# A nanobody against the export chaperone SecB

The target was the protein-export protein SecB from Alphaproteobacteria: MSKGKKGKKTTDTVNQQSDAAQGGLFSSEAIAGDPASENATERRVISNIQYVKDLSFENPNSPISLRPSNEQPRIEVTVNINAQRLQGETFEVALQALVSAKFQEKTAFLVDLTYAGVFTLEQIPDEEREAILLVYCPTLLFPFVRRIISDTTRDGGFPPLMVDPIDFSNLYQSRKRQNRQEVA

The starting binder was a nanobody (VHH): QVQLVESGGGLVQAGGSLRLSCAASRRISSFSAMAWFRQAPGKEREFVAKINWISDSTTYGDSVKGRFTISRDNAEYLVYLQMDSLKPEDTAVYYCAATKWVRLNGPDDEYDYWGQGTQVTVSS

Residues are numbered sequentially along each chain, without antibody numbering. All structures and binding effects here were computed, not measured.

The site comprised a target strand, Val77 to Asn82, and neighbouring helices carrying Glu130, Leu134, Phe168, Leu171 and Arg175. The binder's CDR3 paired with the strand through backbone hydrogen bonds, CDR2 met Glu130, and CDR1 reached Asn82. Each mutant was made from, and compared with, the best design so far, called the baseline.

## The CDR3 strand and the CDR2 flank

With Trp101Phe, the binder likely ranked below the baseline. In CDR3, the tryptophan had lain across the target's Asn80, Ile81, Asn82 and Gln96. The mutant had no reliable placement, suggesting that a smaller ring covered this surface too poorly.

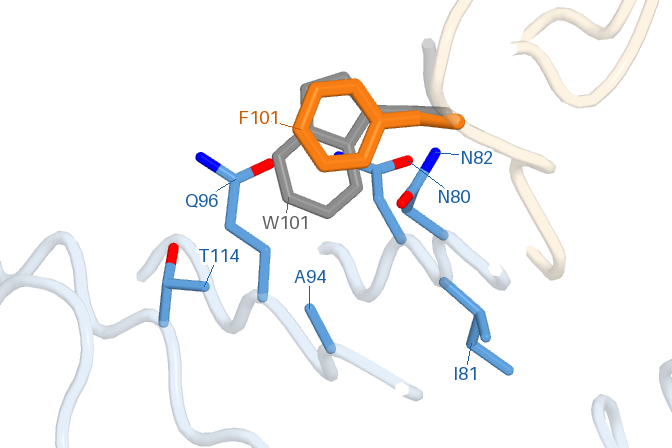
Trp101Phe near target Asn80, Ile81, Asn82 and Gln96, with the old side chain gray, the new one orange and target residues blue. These views use one predicted model apiece and draw its polar contacts as dashes; only those that persist from model to model count as bonds in the text.

The CDR3 mutant carrying Asn105Tyr and Asp108Thr was predicted to keep roughly the same affinity. Asn105 had hydrogen-bonded to the backbone of target Val77 and Val79; tyrosine packed against both, plus Ile166 and Leu171, and paired its backbone with Val79. Threonine gave up Asp108's salt bridge to target Arg175. Gains and losses may have cancelled, and the baseline stayed.

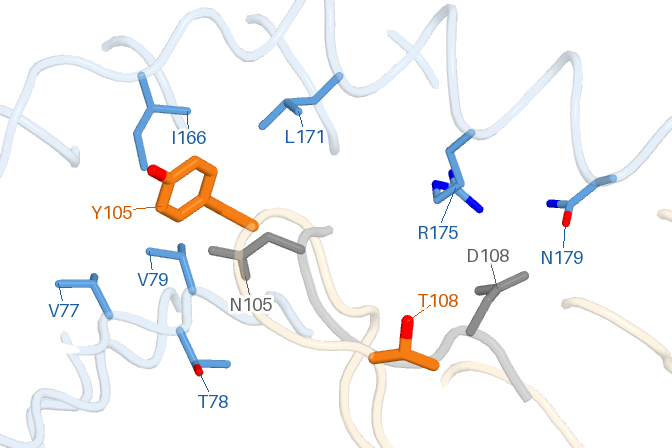
Asn105Tyr and Asp108Thr with target Val77, Val79, Ile166, Leu171 and Arg175.

Next to the baseline, the CDR2 mutant combining Lys50Arg, Ser55Ile and Thr59Trp was expected to bind worse. Isoleucine could not reproduce Ser55's hydroxyl bond to target Glu130, arginine retained a positive charge where Lys50 had approached target Arg175, and tryptophan added bulk at the periphery. Without a dependable model of the complex, the culprit remained unclear.

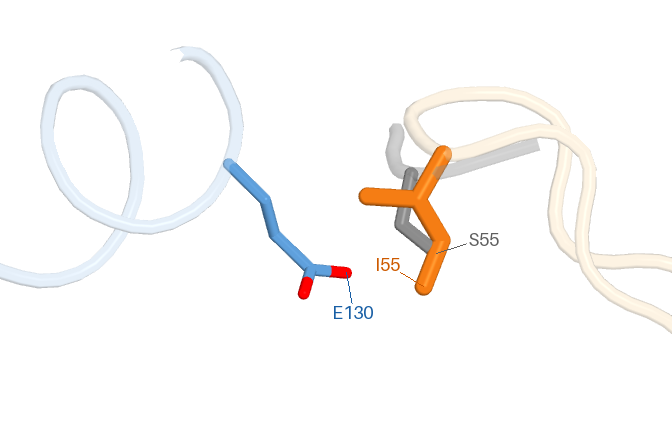
Ser55Ile beside target Glu130.

With Val102Gly, Arg103Lys and Asp108Gly in CDR3, predicted recognition was poorer, and the docking was uncertain. Val102 had paired with target Ile81 and packed against Leu134 and Arg175, whereas Arg103 only grazed the strand. The glycines removed that packing and Asp108's salt bridge, and may have loosened the loop.

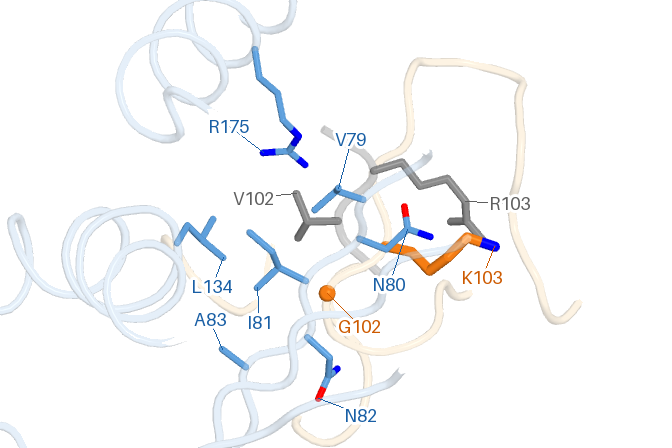
Val102Gly and Arg103Lys, superimposed on the baseline pose, near target Val79, Ile81, Leu134 and Arg175.

## CDR1 and the middle of CDR3

Modelled engagement by the Ser30His mutant was essentially unchanged, so the baseline stood. This CDR1 residue still bonded to target Asn82 through its backbone, which histidine supplies as readily as serine.

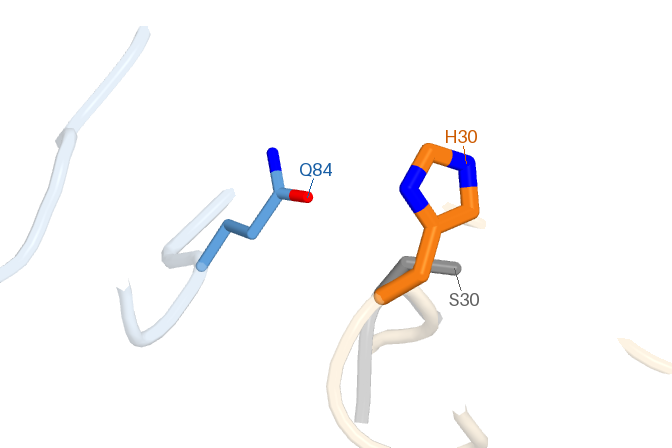
Ser30His beside target Gln84.

Together, Trp101Ser and Val102Gln were predicted to harm binding, and no convincing complex emerged. Serine removed the ring covering the target strand, while glutamine put a polar amide where valine had met target Leu134. Either could have been responsible.

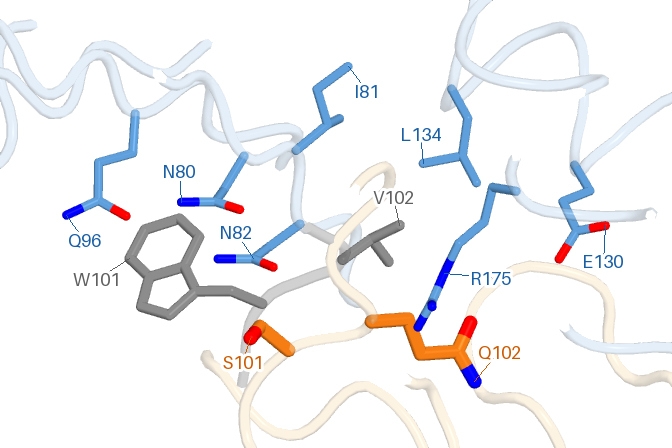
Trp101Ser and Val102Gln with target Asn80, Ile81, Asn82, Gln96 and Leu134.

With Leu104Val, the binder likely ranked above the baseline, and the mutant took its place. This CDR3 residue kept its backbone pairing with target Val79 and its packing against Ile81, Phe168 and Leu171, and now packed on Val79 too. Beta-branched valine favors an extended backbone, which may have suited the strand pairing.

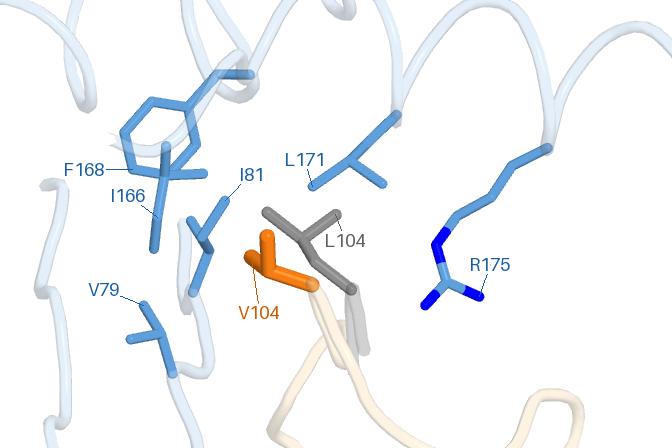
Leu104Val among target Val79, Ile81, Phe168 and Leu171.

The Ser29Arg mutant had about the same predicted affinity and was set aside. Like serine, the CDR1 arginine merely brushed target Ala83 and Gln84, though it also reached Arg85. It apparently found no useful partner at this rim.

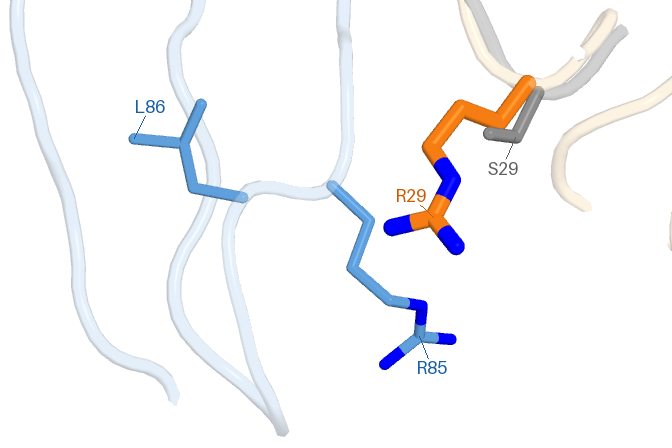
Ser29Arg near target Arg85 and Leu86.

## CDR3 between strand and helices

The mutant combining Arg103Tyr, Val104Thr and Asp108Lys was expected to bind far worse than the baseline, and could not be placed reliably. Arg103's backbone had bonded to target Arg175. Threonine brought a hydroxyl into Val104's hydrophobic niche, and lysine reversed the charge that had paired with Arg175. Both seemed unfavorable, but their effects could not be separated from the tyrosine's.

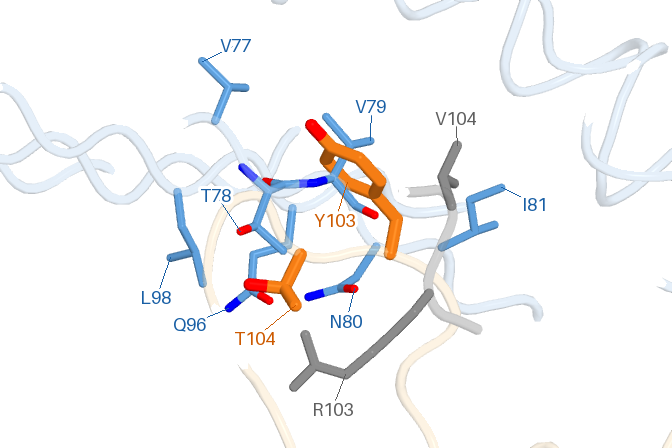
Arg103Tyr and Val104Thr, overlaid on the baseline pose, near target Thr78, Val79, Asn80 and Ile81.

With Trp101Ser and Val102Leu, predicted recognition was far poorer, with no trustworthy binding mode. Leucine preserved the hydrophobic character that had suited target Ile81 and Leu134, so suspicion fell mainly on the missing tryptophan, although leucine was not tested alone.

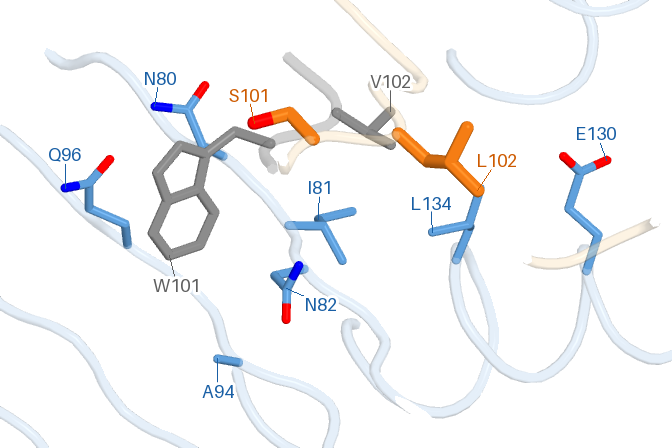
Trp101Ser and Val102Leu, superimposed on the baseline pose, with target Ile81, Asn82, Gln96 and Leu134.

Computed engagement by the mutant carrying Thr59Glu, Trp101Leu and Asn105Ile waned sharply, leaving the pose unresolved. Glutamate put a negative charge where Thr59 had touched target Glu182, leucine lacked the tryptophan's broad face, and isoleucine could not make Asn105's side-chain bonds to the target strand. All three might have contributed.

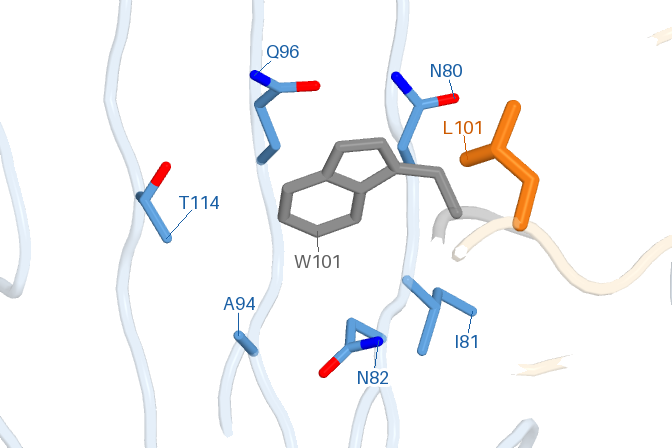
Trp101Leu, overlaid on the baseline pose, against target Asn80, Ile81, Asn82 and Gln96.

Val102Phe was predicted to benefit binding and gave the next baseline. Phenylalanine retained the backbone pairing with target Ile81 and the packing against Ile81 and Leu134, while extending to Tyr172 and Arg175. The ring probably filled space that valine had left between strand and helices.

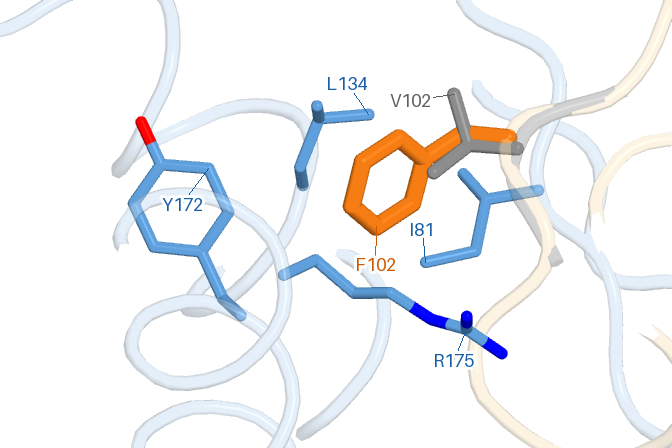
Val102Phe among target Ile81, Leu134, Tyr172 and Arg175.

## The CDR1 and CDR2 rim

With Ile54Leu, the binder likely ranked alongside the baseline, which was retained. In CDR2, both isomers packed against target Glu130, Leu133 and Leu134. Leucine also met Ala83, with little apparent consequence.

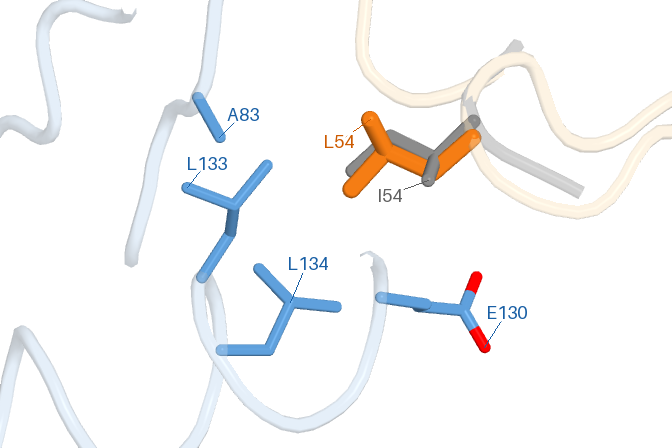
Ile54Leu with target Ala83, Glu130, Leu133 and Leu134.

The mutant combining Ser29Leu, Ile54Leu and Asp112Glu gained predicted affinity and became the baseline. Leu54 again added target Ala83, but that mutation had been neutral alone. Neither Leu29 nor Glu112, in CDR3, touched the target consistently, and the binder's Asp108 lost its salt bridge. The contacts did not explain the gain.

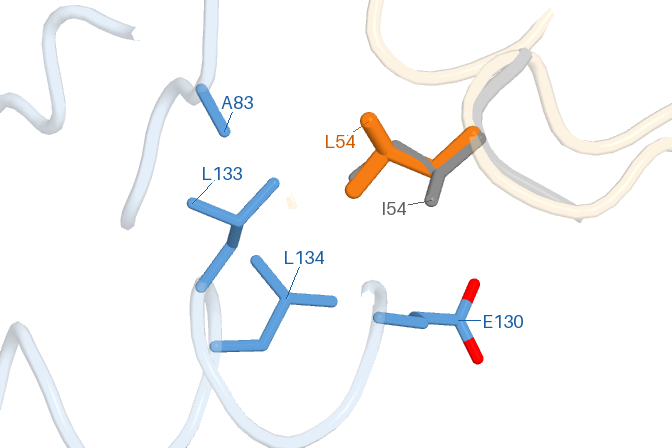
Ile54Leu from the triple mutant, with target Ala83, Glu130, Leu133 and Leu134.

Next to the baseline, the mutant with Ser30Asn and Trp53Leu was expected to bind better, and both mutations were carried forward. Asn30 kept the backbone bond to target Asn82 and added a hydrogen bond to Gln84, a natural partner for an amide. Position 53 in CDR2 made no lasting contact before or after. Elsewhere, the binder's Asp108 regained its salt bridge, and Phe102 lost touch with target Tyr172 and Arg175. The new bond was a plausible contributor, but neither mutation was isolated.

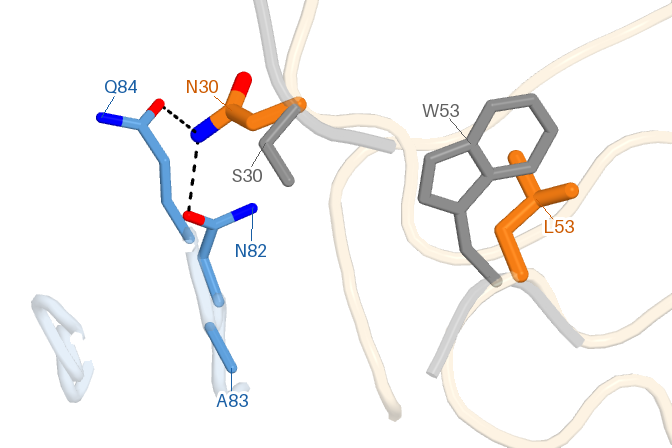
Ser30Asn and Trp53Leu near target Asn82, Ala83 and Gln84.

## The helix bearing Arg175

In the Phe102Trp mutant, predicted recognition was poorer than in the baseline. Tryptophan kept the contacts with target Ile81 and Leu134 and restored those with Tyr172 and Arg175. The contacts alone therefore did not account for the loss; the larger ring may have fitted awkwardly.

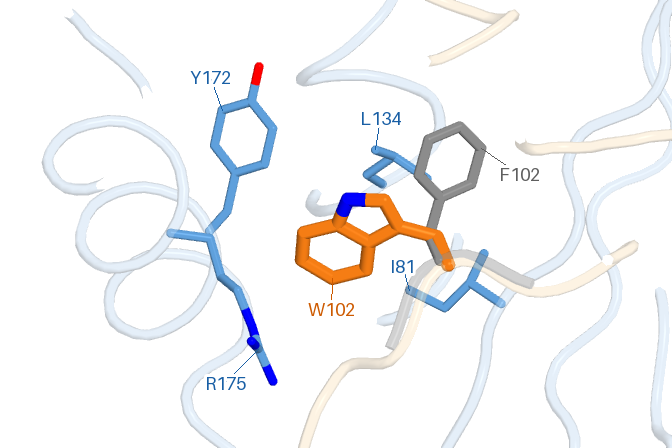
Phe102Trp among target Ile81, Leu134, Tyr172 and Arg175.

Modelled engagement by the Asp108Arg mutant waned. Arginine abandoned the salt bridge with target Arg175 and packed on Val183, while the binder's Asp109 came close to the like-charged target Glu182. Since earlier mutants had tolerated losing the bridge, the added positive charge or bulk probably mattered more.

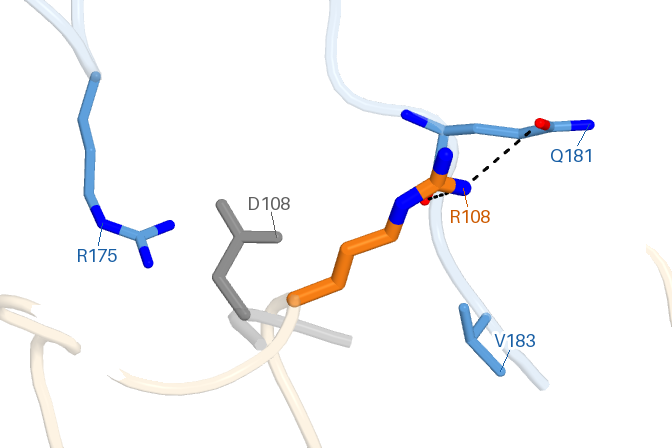
Asp108Arg with target Arg175, Gln181 and Val183.

## What SecB wants from a binder

The best design carried Ser29Leu, Ser30Asn, Trp53Leu, Ile54Leu, Val102Phe, Leu104Val and Asp112Glu. It had a confidently modelled interface and was predicted to bind far better than the starting nanobody.

Its sequence was: QVQLVESGGGLVQAGGSLRLSCAASRRILNFSAMAWFRQAPGKEREFVAKINLLSDSTTYGDSVKGRFTISRDNAEYLVYLQMDSLKPEDTAVYYCAATKWFRVNGPDDEYEYWGQGTQVTVSS

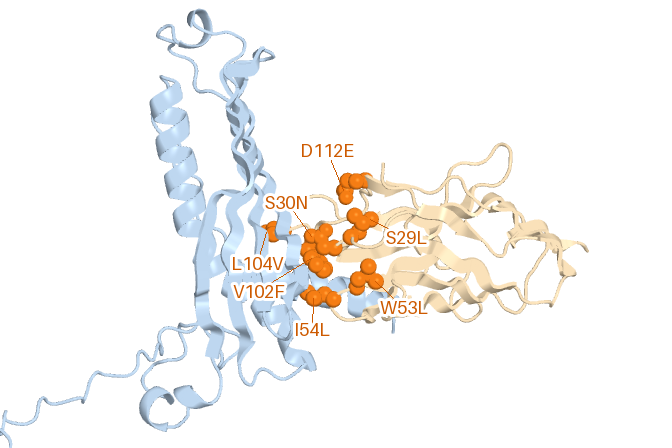
The final complex, with the target pale blue, the binder pale orange and side chains that differ from the start as orange spheres.

The predictions favored a CDR3 that paired its backbone with the target's Val79 and Ile81 and packed on both sides of that strand. They favored tryptophan at binder position 101, phenylalanine at 102 against target Ile81 and Leu134, and compact, hydrophobic valine at 104 towards target Phe168. Around this core, the best design placed the binder's Asn105 on the strand backbone, Asp108 opposite target Arg175, Asn30 beside target Gln84, and Asn52 on target Glu130. Either leucine or isoleucine served at binder position 54.

The predictions argued against shrinking Trp101, since every mutant lacking it fared worse, against enlarging Phe102 to tryptophan, and against a positive charge at 108. Glycine or polar residues at 102 and 104 also looked risky, though they appeared only in combination with other mutations.